Student: The target is thrombopoietin from Characoidei: MGDSMVTWSLQQGGLLLLCVVFSEVRRSQMGPLDFVCSPAARSYLNIIEPLKTAMRSCSGSDRLLLPIHLPCVRIHKQTWDQKSVQQKRASVCAALGVFLHALGSAKSQPGLDCQTSILKRLKHNIQNHLKILKNLEIQGMLGPPETGCKSQETSSLTKTLDLYGRLLQGQMELLLLDLSHTCP

The starting minibinder is: MDEKEKKQKKELDKLEEKYKKIAEIVKNIDNFSEKEFEQSILDTKNAMKDVRQYIFQNPDLSKEFRDKAIEILEELDEIYELLQDKYLEFLQ

Computed backbone of the complex, before any changes:
Amino acid sequence: MGDSMVTWSLQQGGLLLLCVVFSEVRRSQMGPLDFVCSPAARSYLNIIEPLKTAMRSCSGSDRLLLPIHLPCVRIHKQTWDQKSVQQKRASVCAALGVFLHALGSAKSQPGLDCQTSILKRLKHNIQNHLKILKNLEIQGMLGPPETGCKSQETSSLTKTLDLYGRLLQGQMELLLLDLSHTCP
Amino acid sequence: MDEKEKKQKKELDKLEEKYKKIAEIVKNIDNFSEKEFEQSILDTKNAMKDVRQYIFQNPDLSKEFRDKAIEILEELDEIYELLQDKYLEFLQ
Repeated sequence: MGDSMVTWSLQQGGLLLLCVVFSEVRRSQMGPLDFVCSPAARSYLNIIEPLKTAMRSCSGSDRLLLPIHLPCVRIHKQTWDQKSVQQKRASVCAALGVFLHALGSAKSQPGLDCQTSILKRLKHNIQNHLKILKNLEIQGMLGPPETGCKSQETSSLTKTLDLYGRLLQGQMELLLLDLSHTCP
Repeated sequence: MDEKEKKQKKELDKLEEKYKKIAEIVKNIDNFSEKEFEQSILDTKNAMKDVRQYIFQNPDLSKEFRDKAIEILEELDEIYELLQDKYLEFLQ
């Protein structure tokens, strides 16, 4: 019973284990603070360029079978500055959640296995970022996410990767800036 | 102002100059060739990267310098979105 439960958990977390192995290396140094404090750690977790490379080797992979709805990722400094750090985290997590929901409903072209693989890698990357953000130790009370920006609809995987990359390099970076005071 | 702050200000001024050059070029966006779109998109993306590096490599920035850097980043992000939207229209 106990050995089965541990084995099953390790198998279920196989992909999470790969991300946790990276996180455990960072944990021996600073754990979640390495993500906050190390541009190299963030660059390693940003798989946009590897996915674009995979798309170039996957003829036709840009077009999704059905359009998806993606979140607004633009930076509006005045509105952003009015948020607490917890509200900033909630906003980024909400955007990641919208990406994840949209990709969960995405339809690969029939028989295009390389596109399916790219979508799966993207979903896992989003899940990893979401998990890291939820595990950050942030002072204060959790607030509900506040979203007000107009979403976008697209059938383009290139546009999807562009918006995801802008979230990681925009609002995500601004959130981490607020947390950077704890960096050595 | 100490020497560290002087260096941080000089770097910020360089980033602002880069932004202003991009913004000036983009005023002519309706007359862009395909090459001009591609170059402006690349320049804007690189400028955004430089601003992010400035912010993160200097965690001790004053509020004044940090706020200005974030404002530049916001402006560059708006220009990037405009360029991408217009480029898609251009290609149609």

Every structure and every effect on binding here is a computational prediction, with nothing measured.

Does p.Glu74Asp hurt the minibinder's binding?

Tutor: Yes, predicted binding falls sharply. Binder Glu74, in helix 3, lies against target Ile75, His76 and Lys77 and hydrogen-bonds to the backbone of Lys77. With aspartate, the binder has no reliable placement. The charge is the same, so the likely problem is reach: aspartate is one carbon shorter. The start remains the running best.

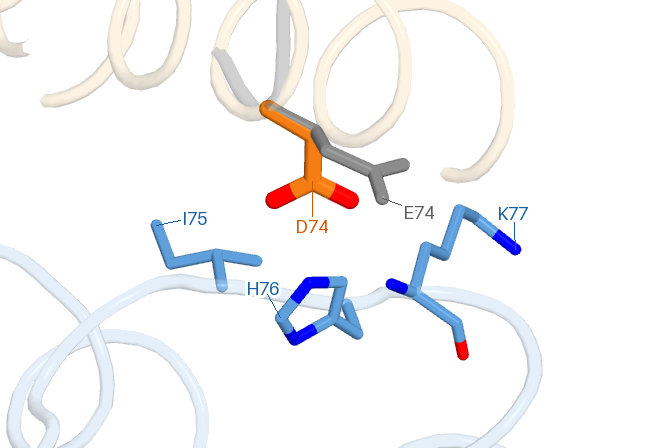
The p.Glu74Asp swap laid onto the earlier design's pose, with the old side chain gray, the new one orange, and target Ile75, His76 and Lys77 blue. Dashes in these pictures mark polar contacts in a single prediction; the text follows the consensus of the predictions, so the two can differ.

Student: Does p.Glu81Tyr improve binding to the target?

Tutor: No, it makes predicted binding much worse. Binder Glu81, in helix 3, forms salt bridges with target Arg74 and Arg166 and rests against the latter. The tyrosine variant's pose is uncertain. A bulky, neutral ring is probably a poor substitute for an acid beside these positive charges.

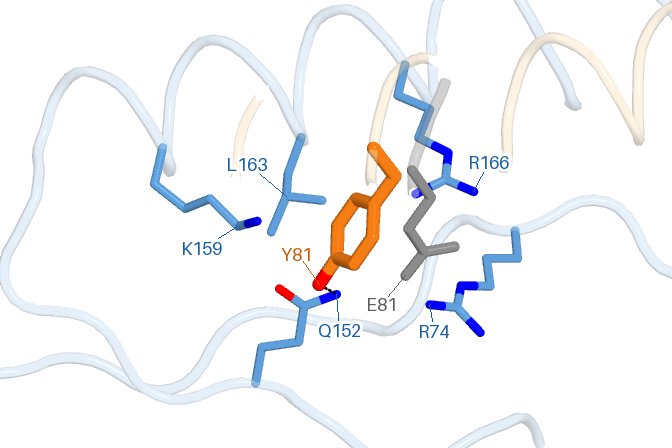
The p.Glu81Tyr swap, with target Arg74, Lys159 and Arg166.

Student: If the binder carried p.Glu71Trp, would its binding get stronger?

Tutor: No, it is expected to weaken greatly. Binder Glu71, also in helix 3, sits against target Lys77, and with tryptophan no convincing complex emerges. The large ring may crowd the lysine, and the swap also removes a negative charge from its surroundings.

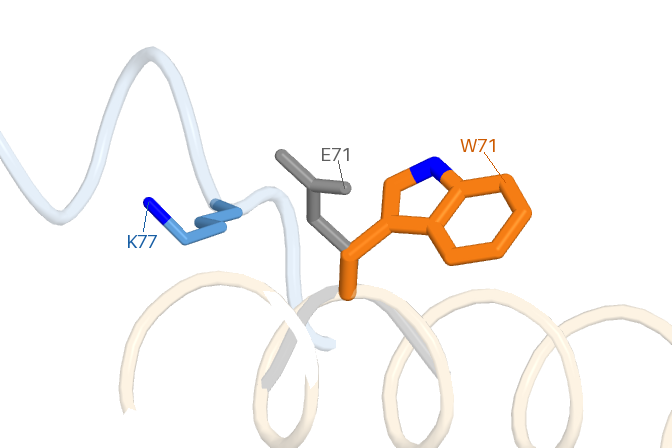
The p.Glu71Trp swap laid onto the earlier design's pose, beside target Lys77.

Student: Is binding preserved in the p.Ile70Leu variant?

Tutor: No, it's heavily reduced in the prediction. Binder Ile70, in helix 3, nestles against target Lys77 and Leu174, whereas the leucine variant cannot be placed with confidence. Leucine has the same size and a similar hydrophobicity but branches farther from the backbone, which suggests that exact shape matters here.

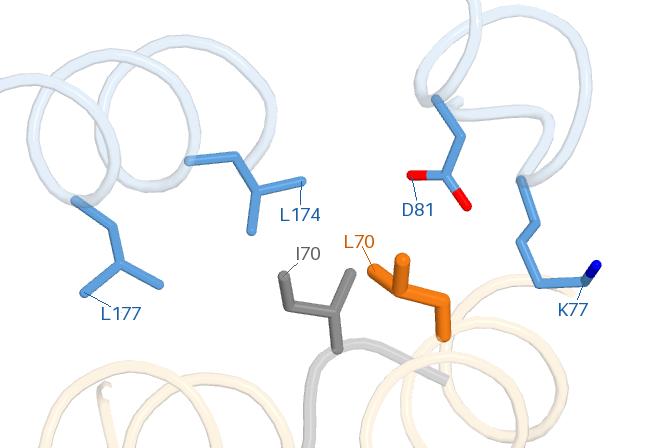
The p.Ile70Leu swap, with target Lys77, Asp81, Leu174 and Leu177.

Student: Does p.Asp85Trp compromise binding relative to the running best?

Tutor: Yes, it severely compromises predicted binding. Binder Asp85, in helix 3, only grazes target Lys159, yet tryptophan leaves the whole pose in doubt. So faint a contact doesn't explain the size of the loss, though removing an acid near a lysine may contribute.

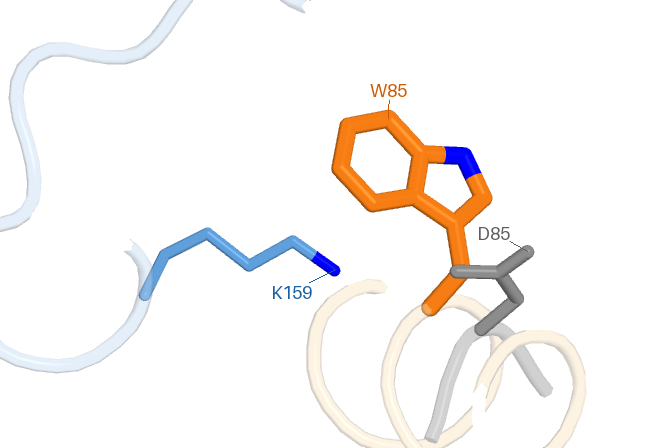
The p.Asp85Trp swap beside target Lys159.

Student: Does p.Arg66Ile hurt binding?

Tutor: Yes, modelled binding suffers badly. Binder Arg66, in helix 3, leans on target Leu177, and the isoleucine variant finds no dependable docking position. Isoleucine might seem a natural partner for leucine, but arginine's long, flexible chain may reach where a short, branched one cannot.

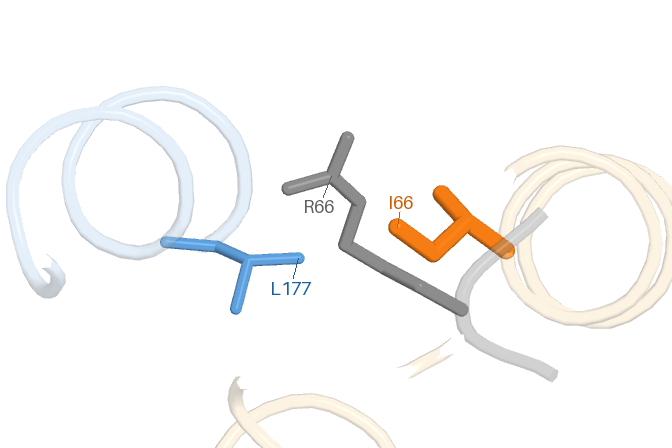
The p.Arg66Ile swap beside target Leu177.

Student: Does p.Glu71Asp improve binding?

Tutor: No, computed binding is far worse. The contact between binder Glu71 and target Lys77 gives way to an uncertain pose even though the charge is kept. Since tryptophan also fares badly, the position seems to need glutamate's combination of length, flexibility and charge.

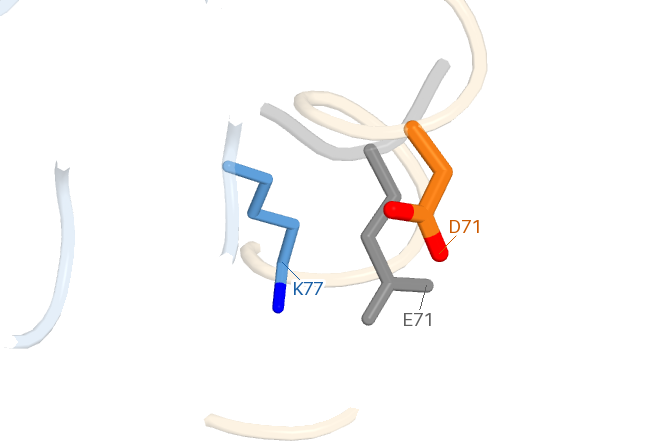
The p.Glu71Asp swap beside target Lys77.

Student: If the binder carried p.Ile70Glu, would it bind more strongly?

Tutor: No, it is predicted to bind far more weakly, with no settled pose. The swap puts a charge where binder Ile70 meets target Lys77 and Leu174. An acid could attract the lysine, but burying it beside the leucine is probably costly. Like leucine, it also lacks isoleucine's shape.

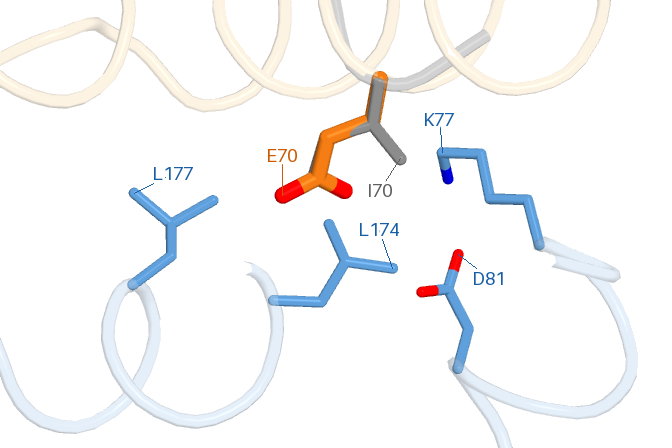
The p.Ile70Glu swap laid onto the earlier design's pose, with target Lys77, Asp81, Leu174 and Leu177.

Student: Is binding preserved with p.Arg66Phe?

Tutor: No, predicted binding drops steeply. Phenylalanine offers a broad hydrophobic face where binder Arg66 meets target Leu177, but no trustworthy arrangement results. Hydrophobic surface alone apparently cannot replace arginine.

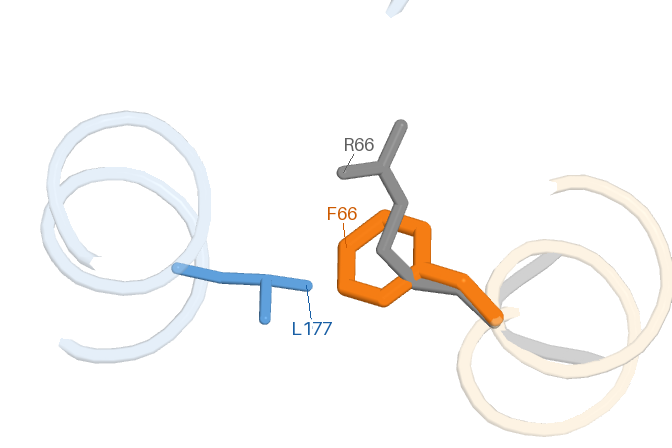
The p.Arg66Phe swap laid onto the earlier design's pose, beside target Leu177.

Student: Does p.Arg66Trp compromise binding relative to the running best?

Tutor: Yes, the computed loss is large. Again, binder Arg66's contact with target Leu177 is exchanged for a doubtful pose. Isoleucine, phenylalanine and tryptophan all lack arginine's positive charge and flexibility, so either property could matter. The start is still the running best.

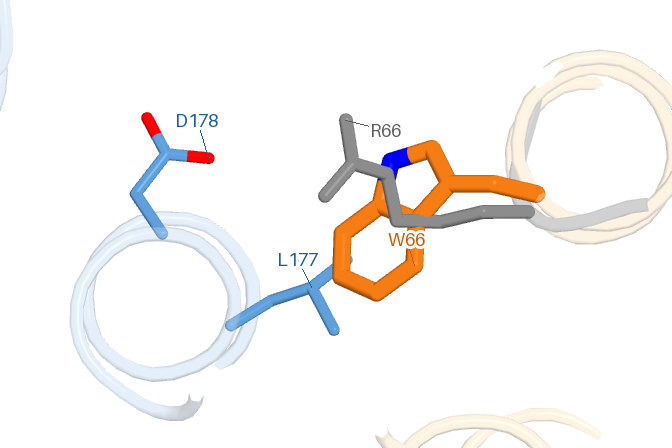
The p.Arg66Trp swap laid onto the earlier design's pose, with target Leu177 and Asp178.

Student: Does p.Arg52Asn hurt binding?

Tutor: No, it helps predicted binding greatly. Binder Arg52, in helix 2, hydrogen-bonds to the backbone of target Gln169 and lies against Gln169 and Glu173. Asparagine keeps the hydrogen bond and the Glu173 contact but gives up the packing against Gln169.

Elsewhere, binder Lys45 gains a backbone hydrogen bond with target Gln169, binder Met48 settles against that same glutamine, and binder Leu88 meets target Thr158. The smaller polar side chain may let the helices seat more closely. This variant becomes the running best.

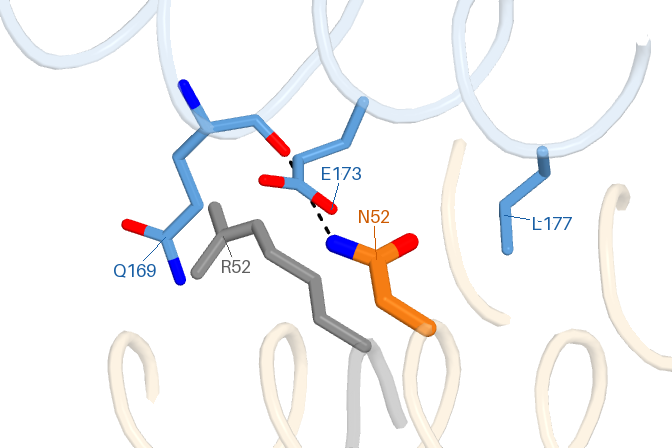
The p.Arg52Asn swap, with target Gln169, Glu173 and Leu177.

Student: Does adding p.Asp85Ile improve binding?

Tutor: No, it makes modelled binding much worse. In the running best, binder Asp85 now forms a salt bridge with target Lys159. Isoleucine cannot pair with a charge, and the binder's placement becomes unreliable. Together with the tryptophan result, this points to a need for the acid.

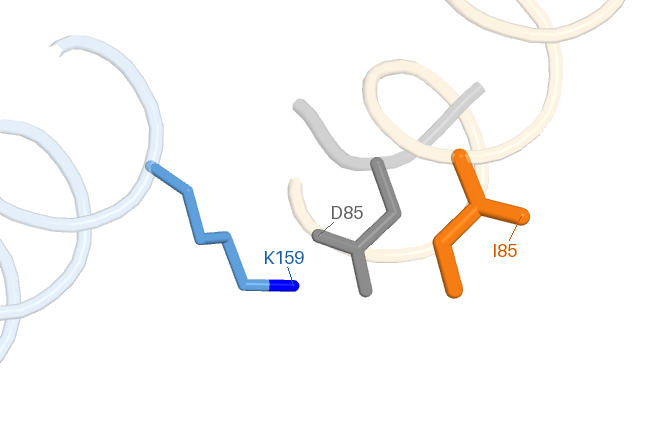
The p.Asp85Ile swap beside target Lys159.

Student: If the binder carried p.Ile55Leu, would its binding get stronger?

Tutor: Yes, it is predicted to get stronger. Binder residue 55, in helix 2, rests against target Leu177 both before and after the swap, so the contacts alone don't explain the gain. Leucine may fit more snugly, and it generally suits helices better. The running best now carries p.Arg52Asn + p.Ile55Leu.

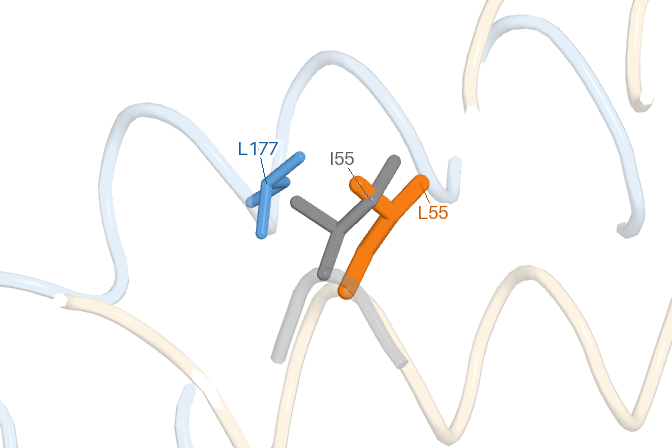
The p.Ile55Leu swap beside target Leu177.

Student: Is binding preserved in the p.Lys49Arg variant?

Tutor: Yes, predicted binding is essentially preserved. Binder Lys49, in helix 2, only brushes target Gln169, and arginine does the same. Trading one long, positive side chain for another at the edge of the interface seems to matter little. The swap is not carried forward.

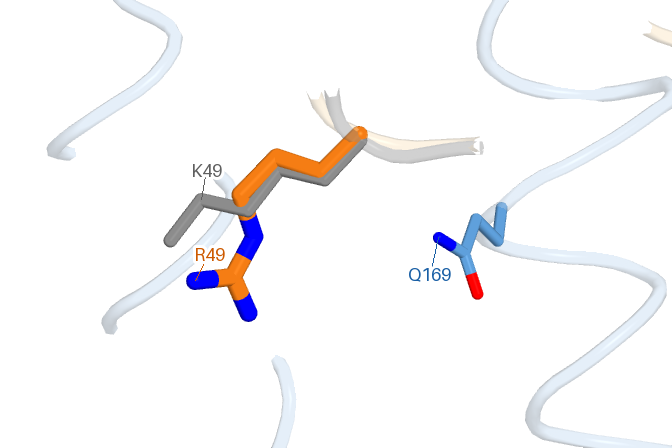
The p.Lys49Arg swap beside target Gln169.

Student: Does p.Asp77Glu compromise binding relative to the running best?

Tutor: Yes, computed binding is far poorer. Binder Asp77, in helix 3, touches target Ile75, hydrogen-bonds to its backbone and forms a salt bridge with target Arg166. Glutamate yields no clear pose. Its extra carbon probably pushes the acid beyond the spot where it can engage both the target's loop and its helix.

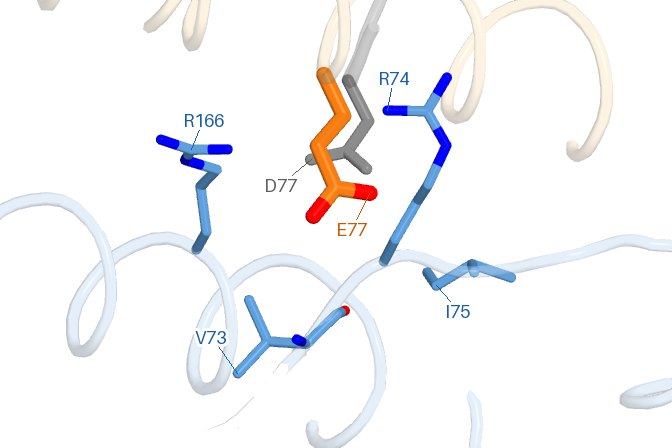
The p.Asp77Glu swap, with target Val73, Arg74, Ile75 and Arg166.

Student: Does p.Glu78Ser hurt binding?

Tutor: No, predicted binding is essentially unchanged. Binder Glu78, in helix 3, just skims target Arg74, and serine makes no lasting contact with the target. This acid appears to contribute little, and the step leaves the running best as it is.

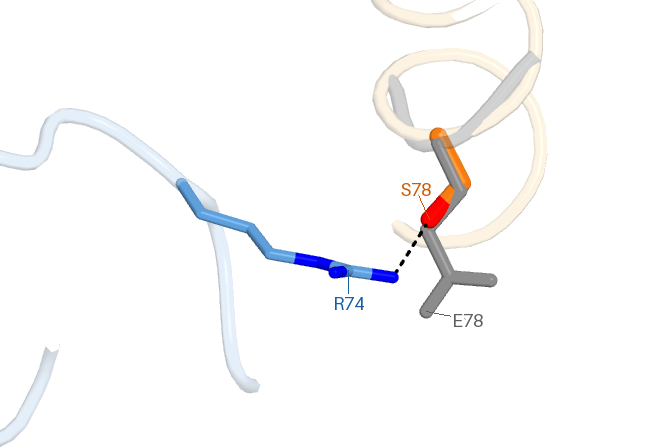
The p.Glu78Ser swap beside target Arg74.

Student: Does p.Glu78Gln improve binding?

Tutor: No, the prediction is roughly neutral. Glutamine keeps the length of binder Glu78 without its charge, and the faint touch on target Arg74 gives way to no consistent contact. As with serine, the charge seems dispensable. The running best keeps its glutamate.

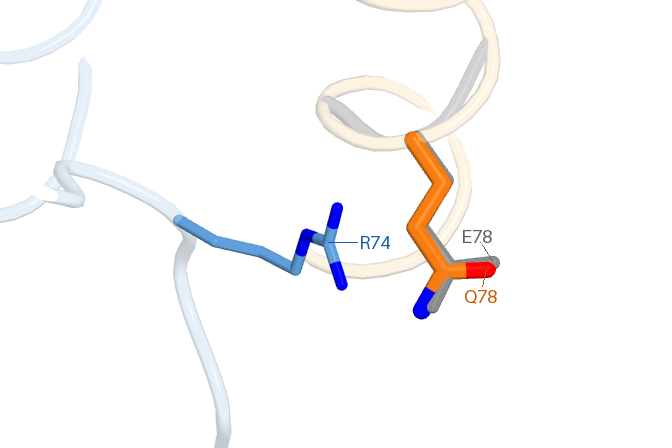
The p.Glu78Gln swap beside target Arg74.

Student: If the binder carried p.Glu74Met, would its binding get stronger?

Tutor: No, it is expected to be much weaker. Methionine still lies against target Ile75 and Lys77, but loses glutamate's contact with target His76 and its hydrogen bond to the Lys77 backbone. Binder Asp67 also loses its packing and salt bridge with target Lys77, although it no longer sits close to the like charge of target Asp81. Aspartate has the charge without the length and methionine the length without the charge, so this position probably needs both. The swap is dropped.

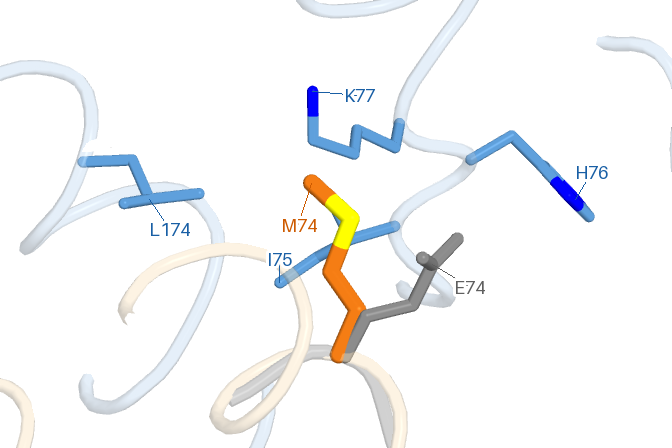
The p.Glu74Met swap, with target Ile75, His76, Lys77 and Leu174.

Student: Which design comes out best overall?

Tutor: The one carrying p.Arg52Asn + p.Ile55Leu. Its predicted binding is far better than the start's, and its interface is modelled with confidence. Its sequence is: MDEKEKKQKKELDKLEEKYKKIAEIVKNIDNFSEKEFEQSILDTKNAMKDVNQYLFQNPDLSKEFRDKAIEILEELDEIYELLQDKYLEFLQ

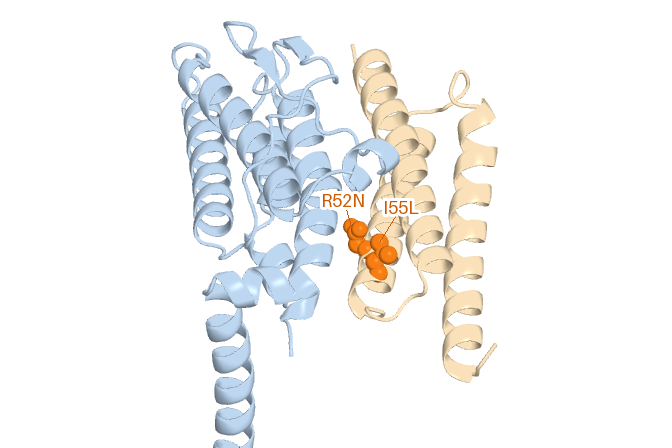
The whole final complex, with the target pale blue, the binder pale orange, and the side chains from p.Arg52Asn + p.Ile55Leu as orange spheres.

Student: What does this target want from a binder?

Tutor: The predictions favor precisely placed acids along binder helix 3. Binder Glu74 reaches the backbone of target Lys77, with binder Glu71 lying against the same lysine. Binder Asp77 links the backbone of target Ile75 to target Arg166, binder Glu81 also pairs with that arginine, and binder Asp85 pairs with target Lys159.

On the same helix, they favor binder Ile70 against target Lys77 and Leu174, and binder Arg66 against target Leu177. In the final design, that arginine also forms a salt bridge with target Asp178, which may help explain why hydrophobic replacements fare poorly.

On binder helix 2, they favor a compact, polar asparagine at 52, bonded to the backbone of target Gln169, and leucine at 55 against target Leu177. Binder positions 49 and 78 tolerate the swaps tried.

The changes they disfavor in the binder are shortening Glu71 or Glu74, lengthening Asp77, trading Ile70 for leucine or an acid, and putting hydrophobic or aromatic side chains in place of the charges at 66, 71, 74, 81 and 85.